# Fitting a minibinder to a Death-on-curing family protein

How can one small protein cover greasy side chains while satisfying the acids and bases around them? Burying hydrocarbon is usually favorable, but a charge stripped of water needs a partner. This mostly helical site on the Death-on-curing family protein of Succinatimonas hippei poses both problems at once.

The target sequence, possibly one domain of the protein: MKKYDTQTIVFLHDEIIKHYGGLGGIKNYNLLEACLSSGFAGFGDIELYKTTLEKIAKIAFSIIKNHPFNDGNKRTGIATMEFLLNLNNTELIISNDELYDITMDISTGKADEQKLSLILKQHTKHFL

The starting minibinder, 73 residues long: SEEDRDRIIIALAIILIILQAILRFRGRPDDDDDDDDPEPPLSPEEIARLEKKYQEAKDQFRQALREQDDDDQ

Co-folded model of the target and the binder:
């Protein structure tokens, strides 16, 4: 996966919140770092999330579920997901309604990172 | 120059994703914060302008990625 720093995600969040109003800012910077690292979790040489899509899904799920920001965690989780997908030559092709539904299912505990990974697998297209 | 190319790619991706987020989430509630005072809708002209900017950002970002891919050969 292409490299980025945590401050890039904070900047995305802050810019997105400016357009919608509300309480911006990070609630817990270390929690955000943990969310962004969660896709690379493992035991010794064993990776829990083997594919790029699985890693990205785990990262997005973690942001949406764990709320590292004061507000806009769903929007920031989706924005981070699409940022990472695009950096890895992948476009998400999904309706806004379907994306909203899976995001709400994650937030309410009806869907996990494996479900999100499956959605990405079904709704992404690699580009040049 | 490869570090400069990475910085350009990240910057273009940021712009692209901000525009995409504005278009995706306009007029929708988010993050358990049910906005009692909903944001005014964008005019059709503003939406068209944002969509044009989004497509331009997408094209620029993808061109930068193609140039990096050529550098790997």

An aspartate-rich loop joins the binder's two helices. All structures and binding outcomes here are computed; none is measured. Each candidate makes several replacements in the template, the best binder so far, and is compared with it.

## The helices and their connecting loop

What does L16A+Q20S+D31P+L65Q do to the starting design?

Prediction: A large loss. Binder P31 escapes a like-charge encounter with target D71 and settles against target K74, R75 and Y100, while S20 keeps the hydrogen bond to target E82. However, Q65 trades packing on target F127 for hydrogen bonds, and binder I10 and F61 leave target L87. The lost nonpolar contact may outweigh the additions.

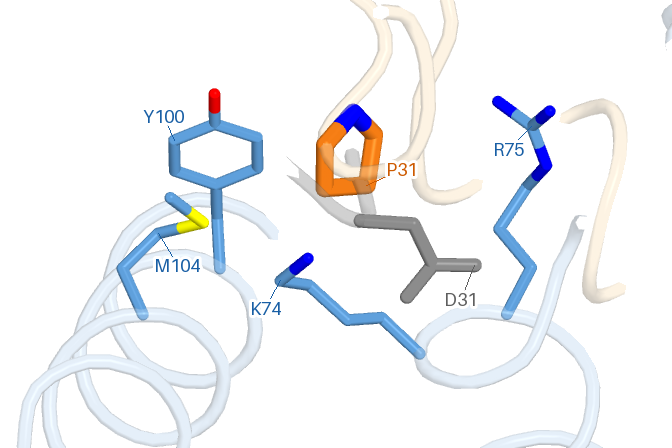
D31P near target K74, R75 and Y100, with the old binder laid onto the new pose, the old side chain gray, the new one orange and target residues blue. In every panel, a dashed line is a polar contact in that particular model; the discussion ignores those that don't recur across predictions.

How does F25K+D30G+L65I+R66K fare?

Prediction: It is expected to bind worse. Binder F25 lies against target Y20, R75 and I78; lysine keeps only Y20 of these, adding hydrogen bonds. G30 gives up a salt bridge to target R75, and positions 65 and 66 lose their packing on target F127 and L128.

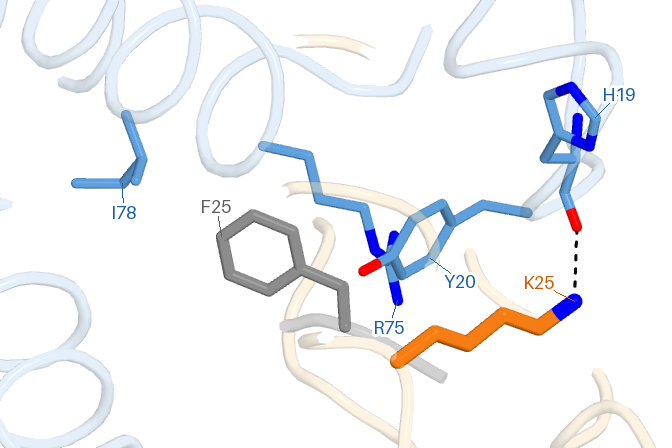
F25K beside target H19, Y20, R75 and I78.

What follows from D33E+E39K+F61V?

Prediction: The effect is negative. Binder F61 spans target N86, L87 and F127, whereas valine, probably too short, makes no lasting contact. K39 adds packing on target H19, but E33 still holds a negative charge near target D71.

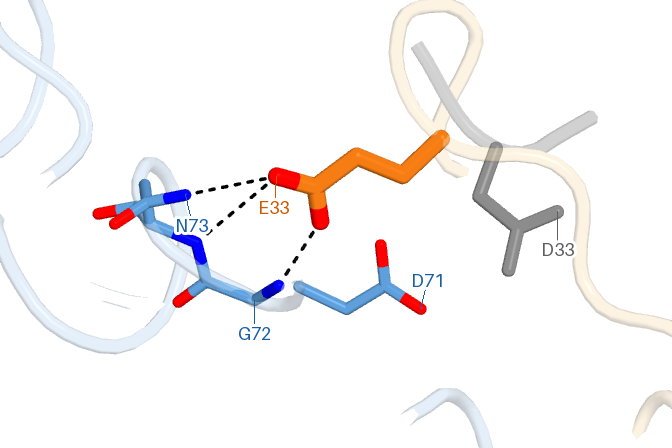
D33E beside target D71, G72 and N73.

Suppose the first helix carries I9W+I10V+I17L: what happens?

Prediction: The complex is strongly destabilized, and no reliable pose emerges. In the template, I17 nestles among target L12, A79, E82 and F83, with I9 and I10 near target L87. This face may be sensitive to shape, but there are no new contacts to test that idea against.

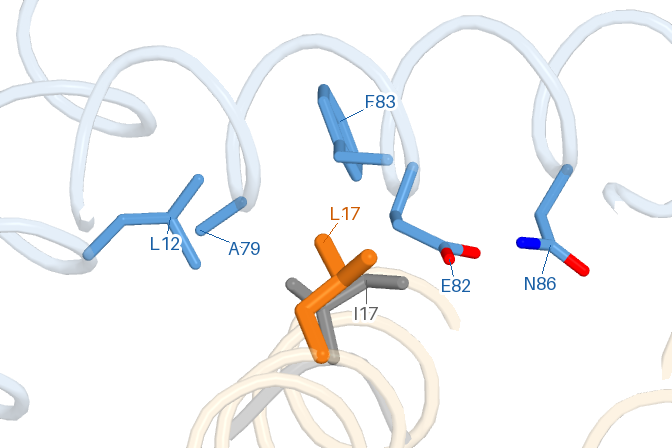
I17L with target L12, A79, E82 and F83.

And what about I9V+A21I+L65Y?

Prediction: A gain, making this candidate the template. Binder I21 keeps alanine's contact with target I16 and also reaches I78 and A79. Where leucine meets only target F127, Y65 also covers target L87, N89 and L128 and hydrogen-bonds to the L87 and N89 backbone. V9 stays peripheral. Both larger side chains plausibly fill unused space, though their contributions cannot be separated.

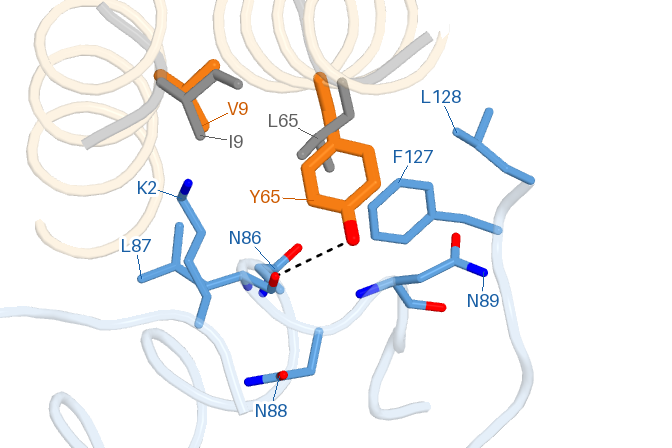
L65Y and I9V with target K2, L87, N89, F127 and L128.

## Aromatic surfaces and acidic partners

How does the new template respond to V9M+F25S+D31E+D35S?

Prediction: The result is computed to be highly unfavorable. Serine at 25 stays by target Y20 but loses the ring's contacts with target R75 and I78. The pose shifts, and binder I21 also leaves I78, suggesting that the ring helps seat this helix.

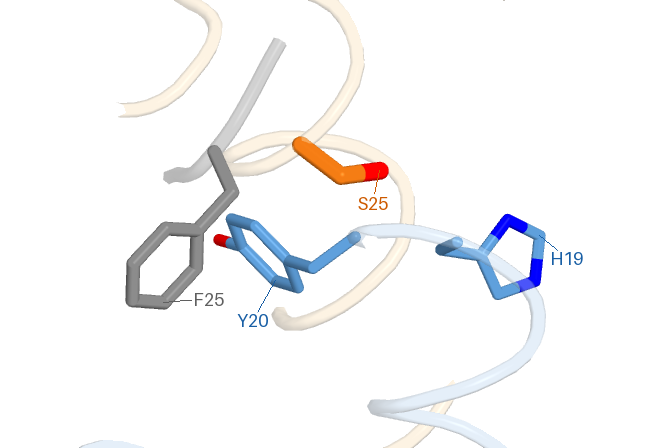
F25S near target H19 and Y20, with the old binder laid onto the new pose.

What should we expect of R24K+D37E+Q68Y?

Prediction: A loss. Lysine preserves the salt bridge from binder position 24 to target E82, but drops the hydrogen bonds to target N96 and the I94 backbone. Charge alone may not replace arginine's branched array of donors. Y68 also exchanges a hydrogen bond to target K2 for packing.

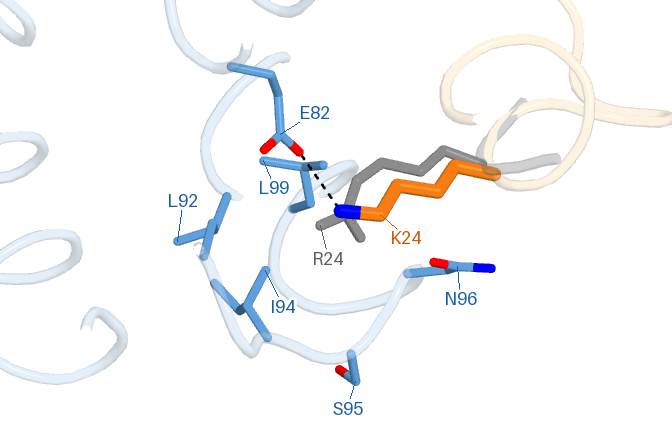
R24K with target E82, I94, N96 and L99.

Where does R24F+D37P+Q68V lead?

Prediction: The effect is strongly negative, and the binder cannot be placed with confidence. Phenylalanine cannot supply arginine's salt bridge to target E82, nor valine glutamine's side-chain hydrogen bond to target K2, which may explain the result.

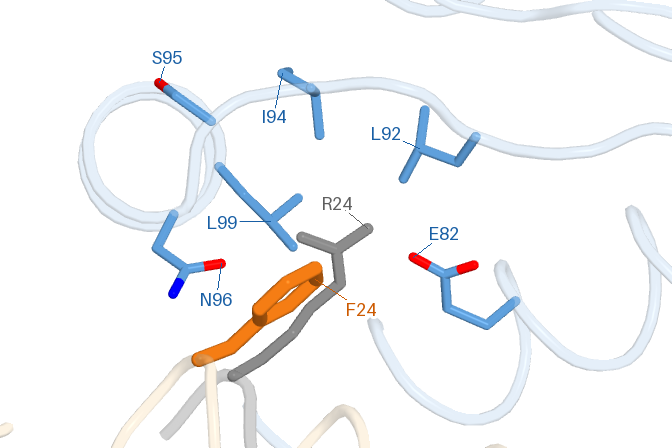
R24F with target E82, I94, N96 and L99.

How about A13T+R24Q+R26V+R28K?

Prediction: It is modelled to bind much worse, with no dependable pose. In the template, R24 pairs with target E82, R28 pairs with target D97, and little A13 rests on target F83. Disturbed charge pairing and crowding are both possible causes.

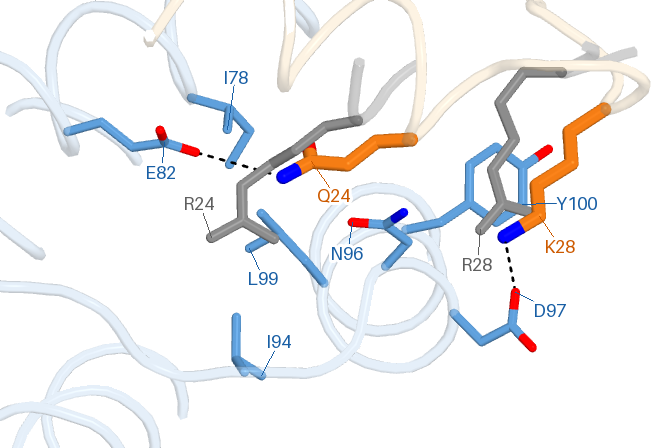
R24Q and R28K with target E82, N96, D97 and Y100.

## The target's tail and basic patch

What comes of A13N+R62Q+R66M?

Prediction: These replacements destabilize the modelled complex. Binder N13 adds hydrogen bonds to target F83 and N86, and M66 extends its packing to target F127. Neutral Q62, however, gives up the salt bridge to target E91, a cost the new contacts may not repay.

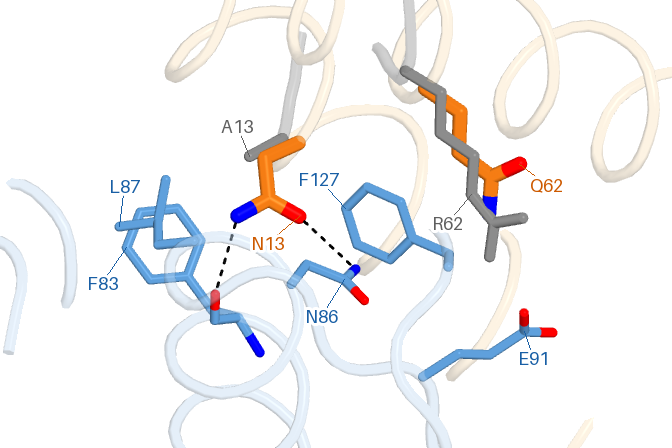
A13N and R62Q with target F83, N86, E91 and F127.

What does L23E+P38K+K58H+Y65M bring?

Prediction: A large loss, with the binding arrangement left uncertain. Methionine lacks the hydroxyl that binder Y65 offers the target backbone, and histidine, mostly neutral, is unlikely to sustain the salt bridge from binder K58 to target E91. Either could contribute.

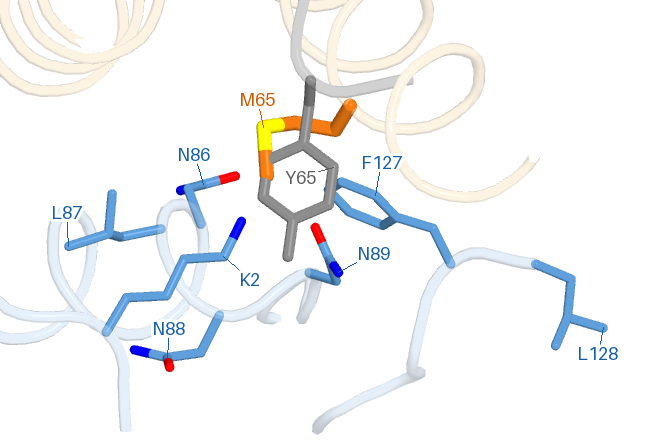
Y65M with target L87, N89, F127 and L128.

How does I18V+D30G+D31M+D69H compare?

Prediction: It is computed to be favorable and becomes the template. Binder D30 and D31 hardly engage the target beforehand. Now the G30 backbone hydrogen-bonds to target K74, and M31 lies across target K74, R75 and Y100. Lysine and arginine have hydrocarbon stems, so flexible methionine plausibly suits even this basic patch. Meanwhile, position 18 moves from target E15 to H19, and H69 has no steady partner.

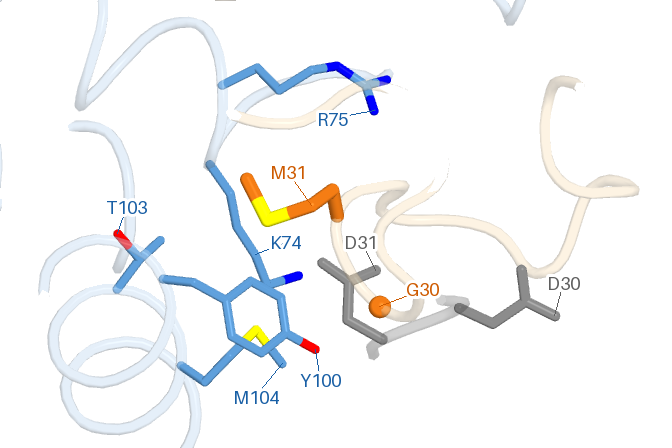
D31M and D30G near target K74, R75 and Y100, with the old binder laid onto the new pose.

## The polar pocket and neighboring loops

What happens with I14L+R24W+R62M?

Prediction: The complex is greatly destabilized. Binder L14 and W24 both broaden their packing, the tryptophan reaching target I78 and L92. Yet position 24 loses its hydrogen bonds and its salt bridge to target E82, and M62 loses the bridge to target E91. Extra packing appears a poor substitute for these polar partners.

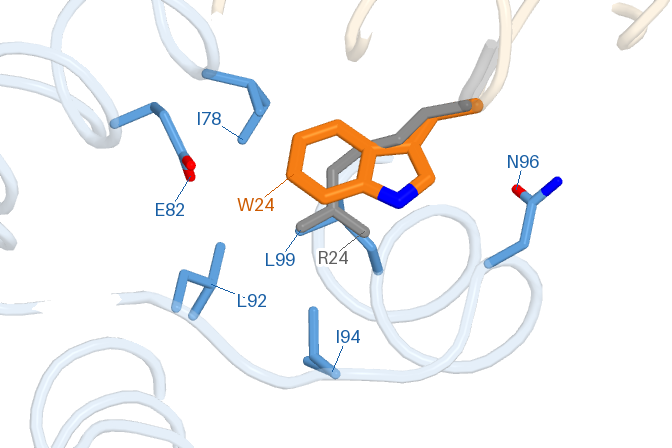
R24W with target I78, E82, L92, N96 and L99.

What is the effect of L16F+D32S+D33A+D36Q?

Prediction: Essentially neutral, so the template stays. The loop sheds salt bridges to target K74 and R75 and hydrogen bonds to target G72 and N73, but also removes negative charges near target D71. Binder F16 gains packing on target N86. These changes may roughly cancel.

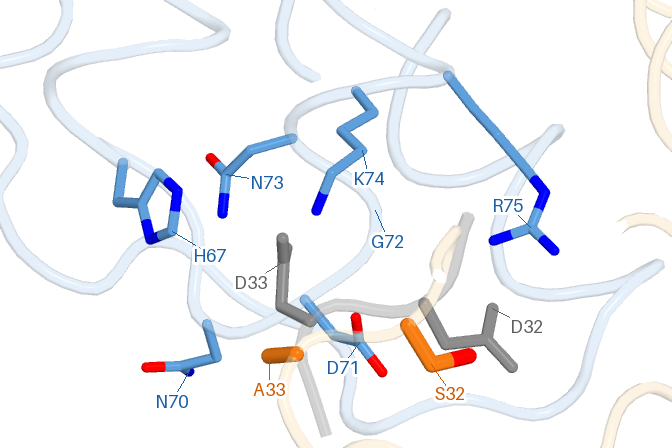
D33A and D32S with target D71, N73, K74 and R75.

Which way does D6A+I14V+R24D+R62K go?

Prediction: It is computed to be unfavorable. Binder D24 puts an acid beside target E82, probably turning attraction into repulsion, and A6 loses the salt bridge to target K2. K62 retains its pairing with target E91, and V14 still touches target F11.

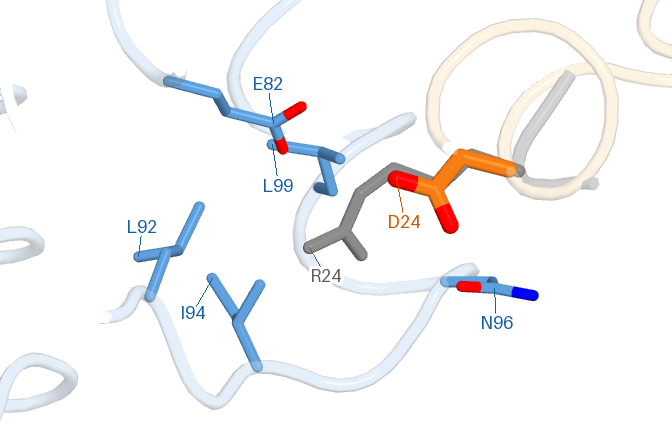
R24D with target E82, I94, N96 and L99.

What if the candidate is R24W+P29L+M31W+F61A?

Prediction: Much worse binding is expected, and no trustworthy pose is found. Tryptophan at 24 cannot pair with the charge of target E82, and alanine at 61 removes the ring that covers target N86, L87 and F127. The loop replacements' share is unknown.

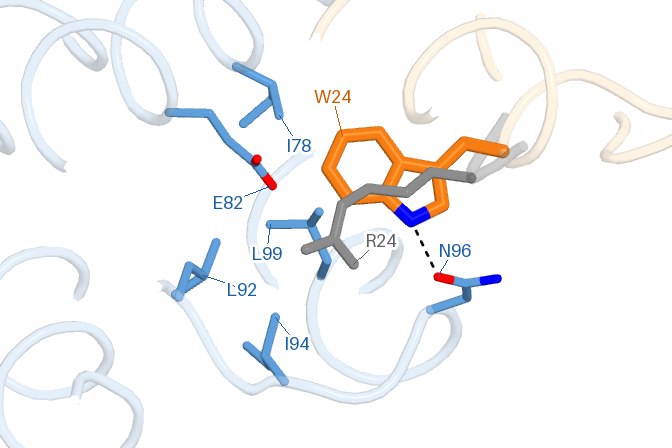
R24W with target E82, I94, N96 and L99.

How does V9I+M31Q+E39M+R62K turn out?

Prediction: A loss. Binder Q31 only grazes target K74, Y100 and M104, giving up methionine's packing. Positions 9, 39 and 62 keep their contacts, so the more polar side chain at 31 is the likeliest cause, although it is not tested alone.

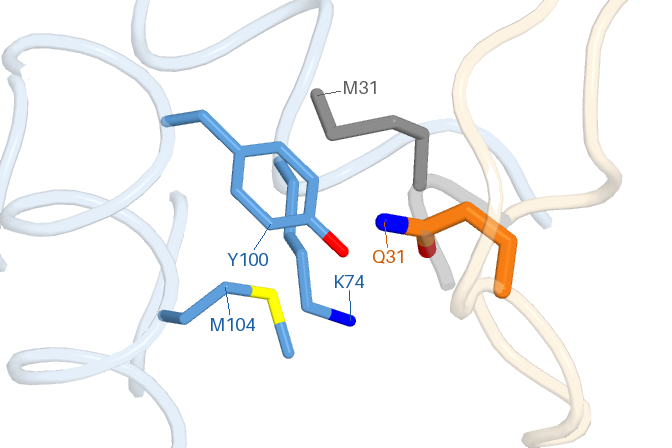
M31Q near target K74, Y100 and M104, with the old binder laid onto the new pose.

## The whole interface

The best design overall carries I9V+A21I+L65Y and I18V+D30G+D31M+D69H. It is predicted to bind better than the start, through a confidently modelled interface.

Its sequence: SEEDRDRIVIALAIILIVLQIILRFRGRPGMDDDDDDPEPPLSPEEIARLEKKYQEAKDQFRQAYREQHDDDQ

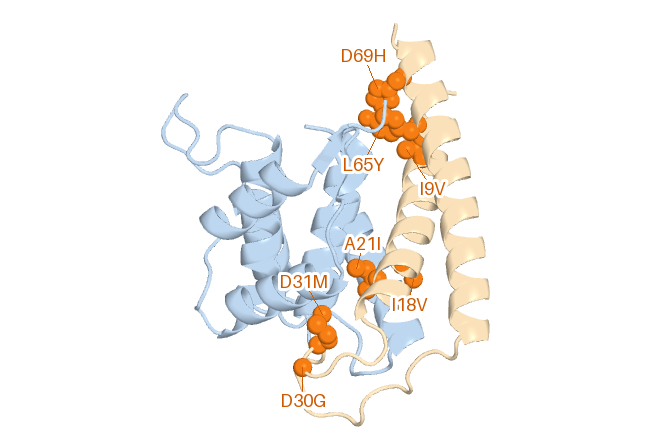
The whole final complex, with the target pale blue, the binder pale orange and side chains that differ from the start as orange spheres.

What does this target want? Because replacements always come in groups, each positional lesson is an inference. The predictions favor a nonpolar face on the first helix, with binder I17, I21 and F25 covering the surface around target I78, A79 and F83. Beside it they favor arginine at 24, which joins a salt bridge to target E82 with hydrogen bonds to target I94 and N96. Every candidate replacing it fares worse.

On the second helix, they favor aromatic F61 and Y65 against target L87 and F127, and positive side chains at 58 and 62 facing target E91. In the loop, they favor flexible, nonpolar methionine at 31, while the acids at 32, 33 and 36 appear negotiable.

The predictions argue against removing the rings at binder 25, 61 and 65, placing an acid beside target E82, or trading the helices' salt bridges for nonpolar bulk.